Replacements in a minibinder against an Alicyclobacillus MEDS domain-containing protein

The starting design is a 66-residue minibinder that lays two helices against a MEDS domain-containing protein from Alicyclobacillus, with a loop at each end extending the contact. Every structure and outcome here is computed, and none comes from measurement.

Target sequence: MREILRGHIFYSYESLHAYIDYCSTYVLDGVKYGYRICLITSDATYTKVHERVKPQLTKEQLELIHFVPSELVYQIDDEINDEVMMQRHLGFLRPIFKLGVPVRTWSEVTSSERKGNGVEVLINWEDKVQQEIGKLWLTSVCAYEGSQLSGPTMTALLRSHEYFLTDRELVCSPLYRNEESRCYV

Starting binder: NRDVPWEDLSPEERQENLAAQLDVIAKMEAWVERKKAGDNDNSPAAKREARLLFKILQKAFGLPGL

This is the structural model for those sequences.
């Protein structure tokens, strides 16, 4: 599989076995190069990945792996305001964004998003967002259980992610829209 | 460029990533401090800044944008 240097990967998974294999490979590849890894997953997923990767890594390499329980990210009350959200996530980012190395995130998405910015609003800002994010060496996998995705949700995810990953293959997302518009797989 | 592996970049080019990482953190910290101080700037520029910062969070943590 071609190394993805930067970008946003939508993973629609059906097999937990494939999920753990891909996530473990993603972690090992990142740590091998000294990248910072952030796993935003359930405890069960983290434990399975950690057991898989720990025998292959040094203590120093294991320190590159950060765990954030996914409920801290996705269990958001309707009452939580933007300040609380920013402060919470800033706490997760600070230890990752201080060493100047590339960052890899893997997020196990488990709940619906209720924030007010739809995909249509974000299109108006895509050039500025791309410019600022394009300076960052950041790769993100957003993993969704495929059986839980509606057609409209699937379509929206394909439009917002540069890459599409299944249990069998990684491809450029066919619906991704950006001024620089093409992935590099 | 997008095709160049991180490991092939010059130290100067890698410093651009560190500067970008620190800039994101600094912007988020400044935003939080202004909100704590009671700044309720609802100007279009302030709203654009907030959206940019939250979009960076969405990409970093994989938050759904739906």
């Amino acid at each position: 599989m071609r190394e993805i240097l930067r970008g946003h990967i939508f993973y629609s998974y059906e097999s937990l076995h494939a999920y753990i294999d891909y996530c473990s490979t993603y972690v090992l590849d990142g740590v091998k190069y000294g990248y910072r890894i952030c796993l935003i997953t359930s405890d069960a997923t983290y434990t399975k990945v950690h057991e898989r990767v720990k025998p292959q890594l040094t203590k120093e390499q294991l320190e590159l792996i950060h765990f954030v329980p996914s409920e801290l990210v996705y269990q958001i009350d309707d009452e939580i305001n933007d300040e609380v959200m920013m402060q919470r996530h800033l706490g997760f980012l600070r230890p990752i964004f201080k060493l100047g190395v590339p960052v890899r995130t893997w997020s196990e998405v488990t709940s619906s998003e209720r924030k007010g910015n739809g995909v249509e609003v974000l299109i108006n800002w895509e050039d500025k967002v791309q410019q600022e994010i394009g300076k960052l060496w950041l790769t993100s996998v957003c993993a969704y259980e495929g059986s839980q995705l509606s057609g409209p949700t699937m379509t929206a995810l394909l439009r917002s992610h540069e890459y599409f990953l299944t249990d069998r293959e990684l491809v450029c997302s066919p619906l991704y829209r950006n001024e620089e518009s093409r992935c590099y797989v | 460029n997008r095709d160049v592996p991180w490991e092939d970049l010059s130290p100067e080019e890698r410093q651009e990533n560190l500067a970008a990482q620190l800039d994101v953190i600094a912007k988020m910290e400044a935003w939080v401090e202004r909100k704590k101080a009671g700044d309720n700037d609802n100007s279009p520029a302030a709203k654009r800044e907030a959206r940019l910062l939250f979009k960076i969070l969405q990409k970093a943590f994989g938050l759904p944008g739906l």

The binder's first helix runs along target Met86, Leu90, Leu93 and Phe97. Its second sets Phe61 among target Ile40, His89, Phe92 and Leu93, while its opening loop meets target Trp137. Each candidate makes replacements in the baseline, the best binder so far, and they are carried forward only if it ranks better.

What follows from p.Leu22Met + p.Met28Tyr + p.Arg51Lys + p.Leu57Tyr? Binder Leu22 and Arg51 only graze the target, while Met28 and Leu57, one on each helix, both touch target Met86.

Prediction: The set is predicted to be harmless, with no clear gain. The pose shifts, and binder Tyr28 hydrogen-bonds to the target's Gln87 backbone, and Tyr57 to its His89 and Leu90 backbone. These bonds may offset contacts lost elsewhere.

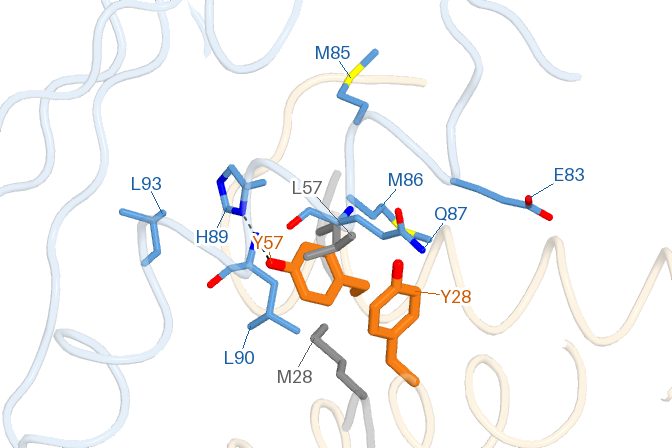
Replacements p.Met28Tyr + p.Leu57Tyr near target Met86, Gln87 and His89, with old side chains gray, new ones orange and target residues blue. Each close-up shows one of several predicted models, with close polar atoms joined by dashes; a bond that most other predictions lack is treated as absent in the text.

How does p.Ile25Leu + p.Glu29Lys + p.Phe54Leu + p.Gly65Ala fare? Binder Ile25 touches target Leu90, Leu93 and Phe97, Glu29 forms a salt bridge with target Arg94, Phe54 meets target Asp82, Met85 and Met86, and Gly65 is peripheral.

Prediction: It ranks far worse, and the binder cannot be placed reliably. Lysine facing target Arg94 could cause repulsion, though no single replacement can be blamed.

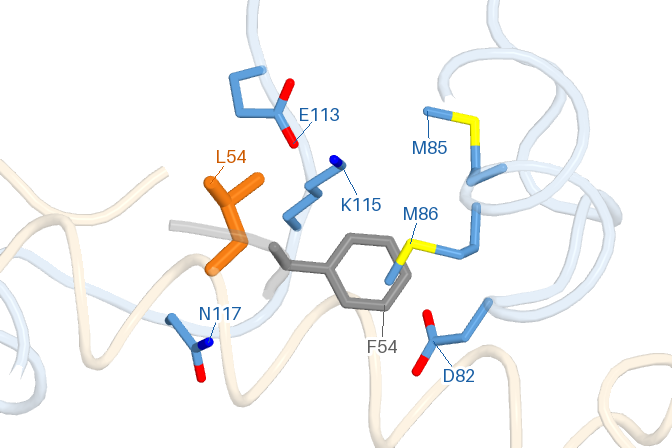
Replacement p.Phe54Leu, overlaid on the baseline pose beside target Asp82, Met85 and Met86.

In the second helix, Lys55 rests against target Val129. What does p.Lys55Arg do?

Prediction: Predicted affinity is essentially unchanged. Arginine keeps that contact, probably because it is similarly long and positive.

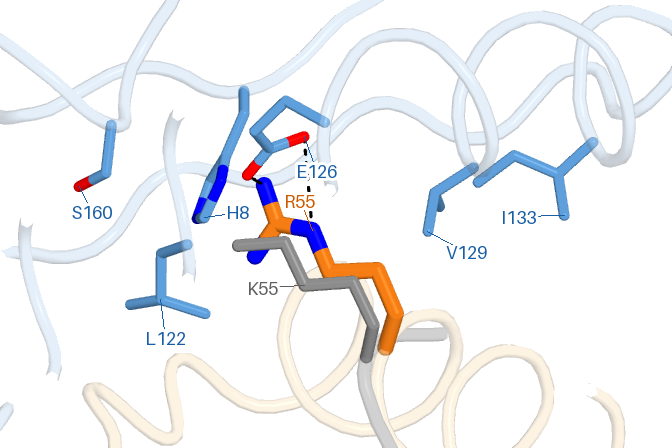
Replacement p.Lys55Arg with target Glu126, Val129 and Ile133.

First-helix Lys36 scarcely reaches target Glu83 and Gln87. Does p.Lys36Arg matter?

Prediction: The candidate ranks about the same. Arginine gains a salt bridge with target Glu83, perhaps balanced by losses elsewhere, including binder Phe61's backbone hydrogen bond to target Ser107.

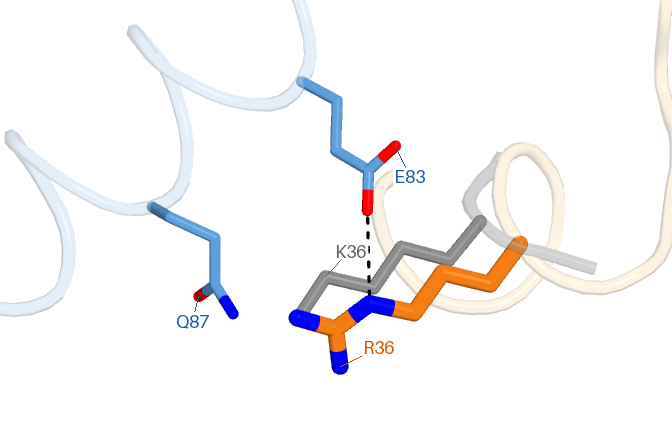
Replacement p.Lys36Arg beside target Glu83 and Gln87.

First-helix Asn17 touches target Trp137 and hydrogen-bonds to the target backbone at Gly100 and Trp137. What comes of p.Asn17Val?

Prediction: It is predicted to strengthen binding and enters the baseline. Valine gives up those bonds but stays against Trp137, while binder Gln21 gains a hydrogen bond to target Leu136's backbone. A compact nonpolar group may suit the tryptophan surface better than an amide.

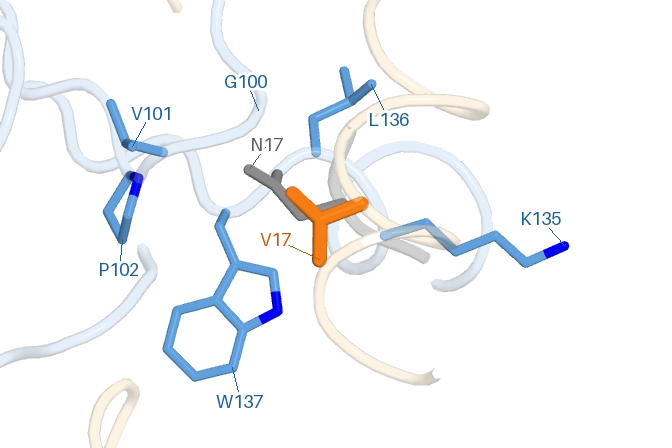
Replacement p.Asn17Val near target Gly100, Val101 and Trp137.

Second-helix Lys59 contacts target His8, Trp125 and Ile133, and its backbone bonds to target Ser140. How does p.Lys59His compare?

Prediction: It ranks level with the baseline. Histidine keeps the backbone bond and trades target Trp125 for Leu138, apparently an even exchange.

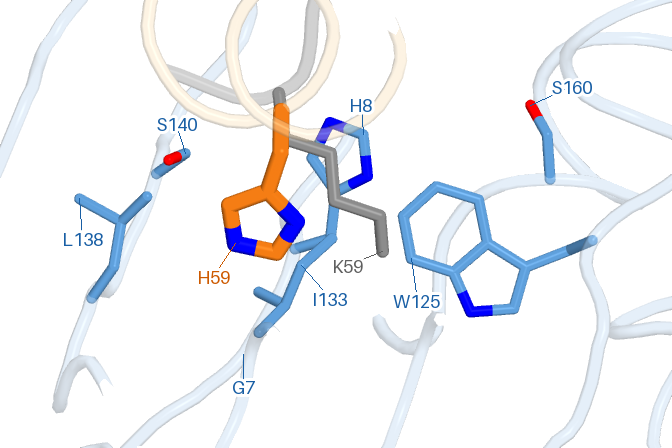
Replacement p.Lys59His among target His8, Ile133, Leu138 and Ser140.

What happens with p.Val17Ile + p.Glu29Leu + p.Leu57Lys + p.Phe61Met? Binder Val17 meets target Trp137, Glu29 pairs with target Arg94, Leu57 touches target Met86 and His89, and Phe61 occupies the pocket around target Phe92.

Prediction: Predicted affinity decreases sharply, and the binder sits differently. The salt bridge disappears, binder Lys57 makes almost no contact, and Met61 lies on target Pro95. Losing both the charge pair and the aromatic anchor may explain this.

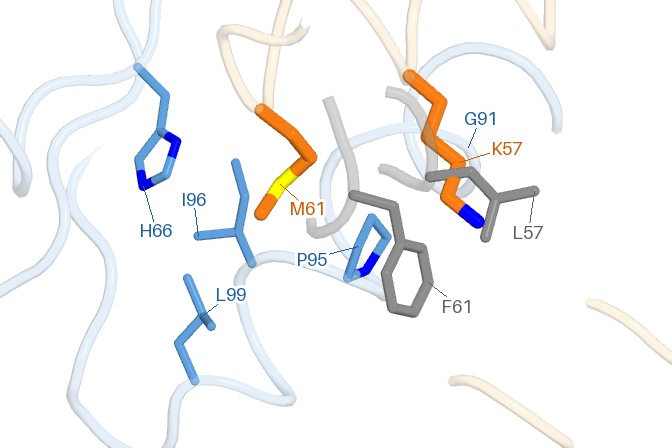
Replacements p.Leu57Lys + p.Phe61Met near target Gly91 and Pro95, with the old binder overlaid on the candidate's pose.

Where does p.Gln21Leu + p.Lys35Val + p.Phe54Asp + p.Leu63Val rank? Binder Gln21 bonds to the target backbone at Gly100, Val101 and Leu136. Binder Lys35 touches target Glu83, Phe54 target Asp82 and Met86, and Leu63 target Met85 and His89.

Prediction: It ranks far worse, with no dependable pose. Leucine cannot make glutamine's side-chain hydrogen bonds, and aspartate may repel target Asp82, but their effects cannot be separated.

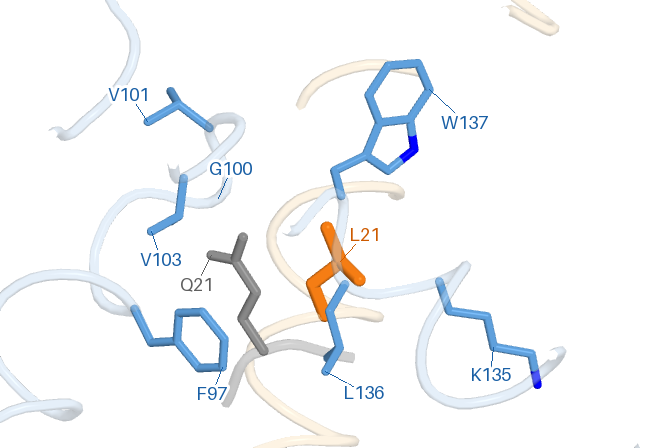
Replacement p.Gln21Leu, overlaid on the baseline pose near target Gly100, Val101 and Leu136.

Second-helix Phe54 lies against target Asp82 and Met86. What is the effect of p.Phe54Lys?

Prediction: The replacement is predicted to be harmless, though no improvement. A new salt bridge to target Asp82 plausibly compensates for lost packing on Met86.

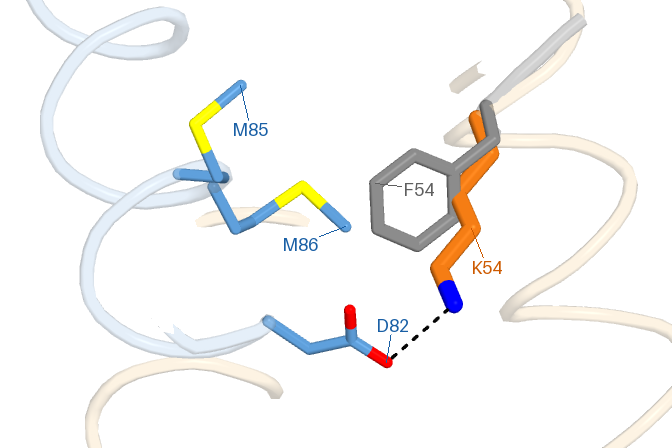
Replacement p.Phe54Lys with target Asp82, Met85 and Met86.

First-helix Met28 nestles among target Met86, Leu90 and Leu93. What does p.Met28Tyr do alone?

Prediction: It is predicted to weaken binding greatly. Tyrosine loses target Leu93, suggesting that the rigid ring fits less well than flexible methionine. The earlier candidate containing it may have accommodated it through a shifted pose and accompanying replacements.

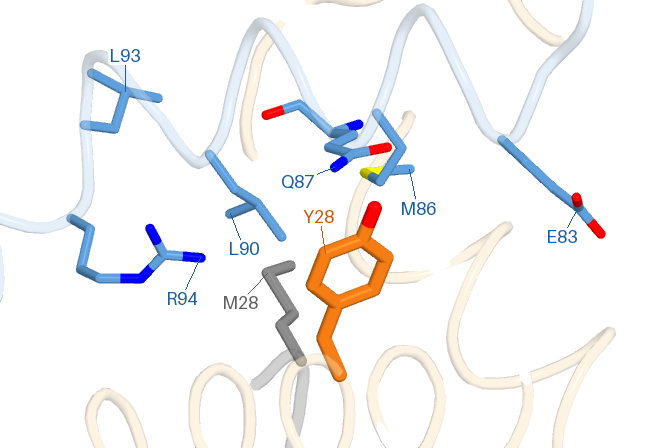
Replacement p.Met28Tyr near target Met86, Leu90 and Leu93.

Second-helix Leu57 touches target Met86 and His89. How does p.Leu57Val fare?

Prediction: Predicted affinity holds steady. The shorter valine retains only target His89, which binder Met28 now also reaches, so neighbors may make up the difference.

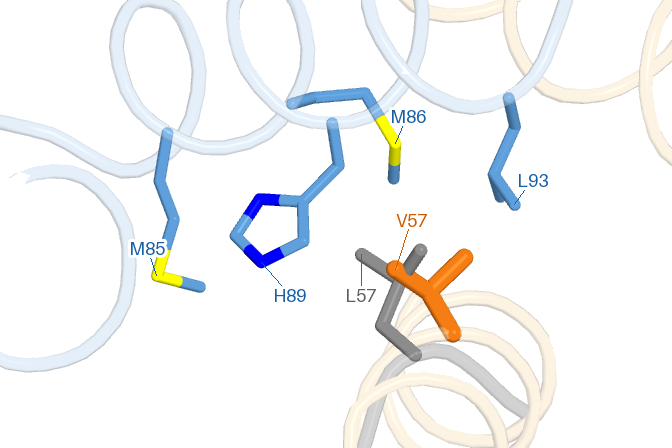
Replacement p.Leu57Val beside target Met86 and His89.

In the opening loop, Leu9 leans on target Trp137. What follows from p.Leu9Met?

Prediction: Predicted affinity increases, and Met9 joins Val17 in the baseline. Methionine keeps the contact, while binder Asp3 and Trp6 gain contacts with target Tyr33 and Gly34, respectively. Its flexibility may let the loop settle closer.

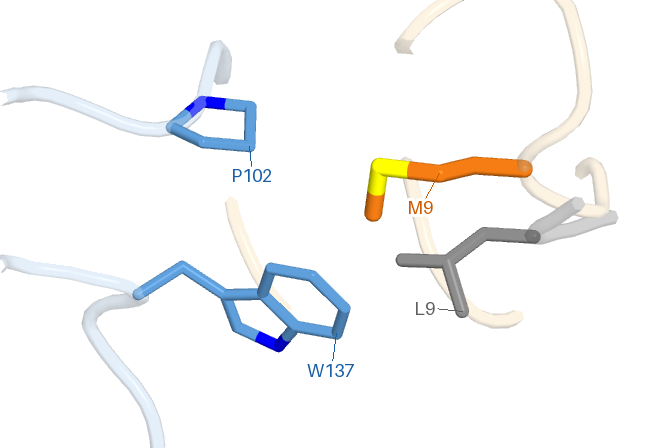
Replacement p.Leu9Met near target Pro102 and Trp137, with the old binder overlaid on the candidate's pose.

First-helix Glu29 touches target Leu90 and pairs with target Arg94. What does p.Glu29Thr change?

Prediction: This is predicted to be very harmful. A hydrogen bond to Arg94 replaces the salt bridge, the pose shifts, and the opening loop loses contacts. Glutamate's reach and charge probably help position the whole binder.

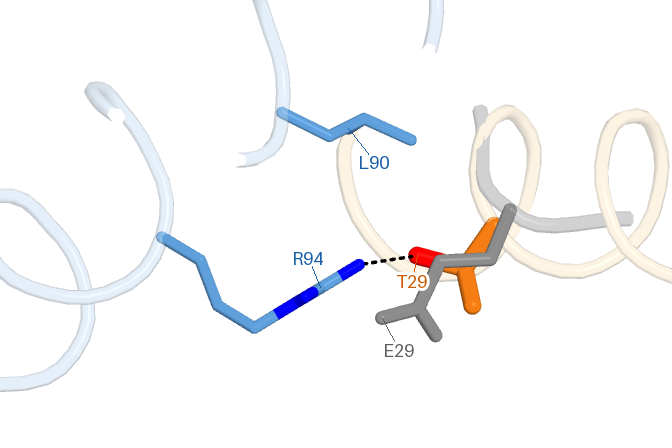
Replacement p.Glu29Thr with target Leu90 and Arg94.

How does p.Met28Gln + p.Glu29Ser + p.Lys55Leu + p.Leu66Phe compare? Binder Met28 and Glu29 meet the target helix bearing Leu93 and Arg94. Binder Lys55 now bonds to target Leu122's backbone and touches target Ile133, while terminal Leu66 contacts target Leu122 and Thr153.

Prediction: The candidate ranks far worse. In a shifted pose, binder Leu55 meets target Val121 and Trp125 and Phe66 keeps target Leu122, but Gln28 loses target Leu93 and Ser29 hardly reaches the target. The missing salt bridge is a likely contributor, as with threonine.

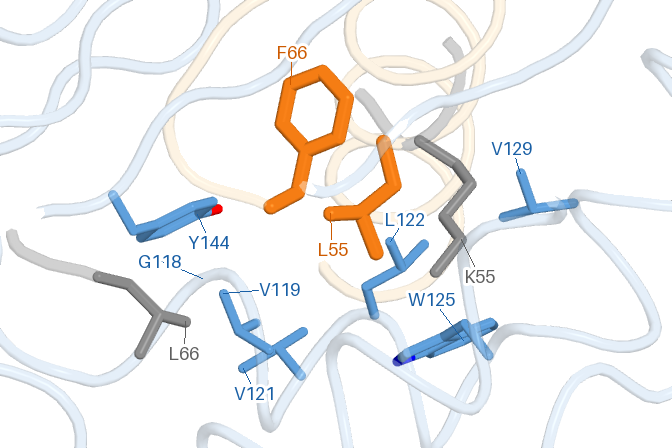
Replacements p.Lys55Leu + p.Leu66Phe near target Val121, Leu122 and Trp125, with the old binder overlaid on the candidate's pose.

What comes of p.Leu18Lys + p.Leu22Asp + p.Arg48Tyr + p.Lys59Phe? Binder Leu18 and Leu22 touch target Gly100 and Lys98, respectively, and Arg48 sits near the like-charged target Lys128. Binder Lys59 lies among target His8, Ile133 and Leu138, bonding to the target backbone at Arg6 and Leu138.

Prediction: The set is predicted to be helpful and is kept. Binder Lys18 and Asp22 make little contact, Tyr48 rests on target Lys128 and Val129, and Phe59 loses lysine's side-chain bonds but adds target Gly7 and Thr139. Less repulsion and broader packing may both contribute, although neither is isolated.

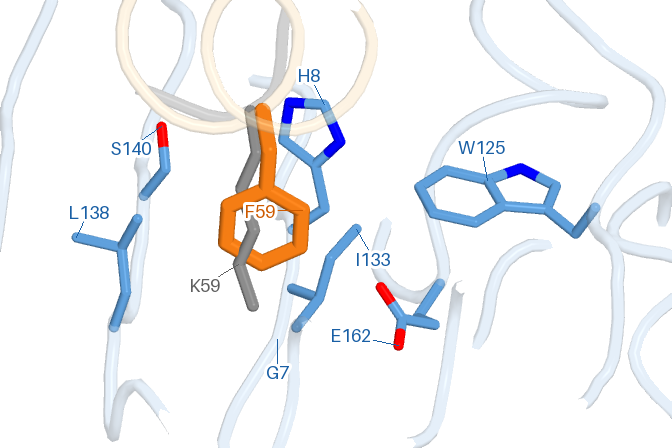
Replacement p.Lys59Phe among target Gly7, His8, Ile133 and Leu138.

The best design overall ranks far better than the start and has a confidently predicted interface. It carries p.Leu9Met + p.Asn17Val + p.Leu18Lys + p.Leu22Asp + p.Arg48Tyr + p.Lys59Phe.

Final binder: NRDVPWEDMSPEERQEVKAAQDDVIAKMEAWVERKKAGDNDNSPAAKYEARLLFKILQFAFGLPGL

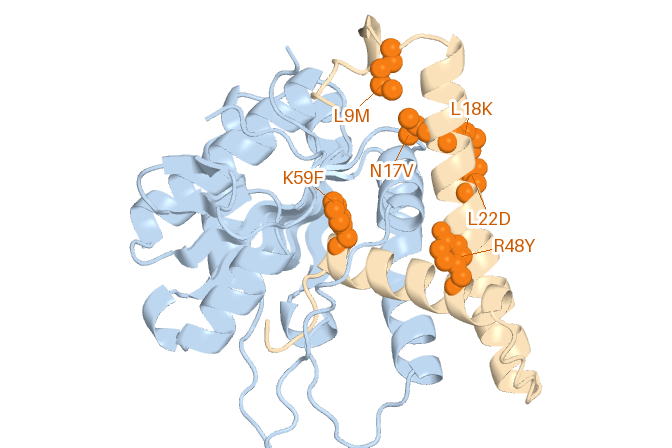
The final complex, with the target pale blue, the binder pale orange and side chains that differ from the start as orange spheres.

The predictions favor nonpolar side chains around target Trp137, specifically binder Met9 and Val17. Along the first helix, they favor flexible Met28 against target Leu93 and negative Glu29 opposite target Arg94. Aromatic residues at binder positions 48, 59 and 61 and a hydrogen-bonding Gln21 also appear suitable, though that evidence comes from grouped replacements.

Binder positions 36, 54, 55 and 57 each tolerate a single replacement without clear benefit. The predictions argue against removing Glu29 or introducing Tyr28 alone and, less certainly, against giving up Phe61 or placing like charges opposite target Asp82, Arg94 or Lys128.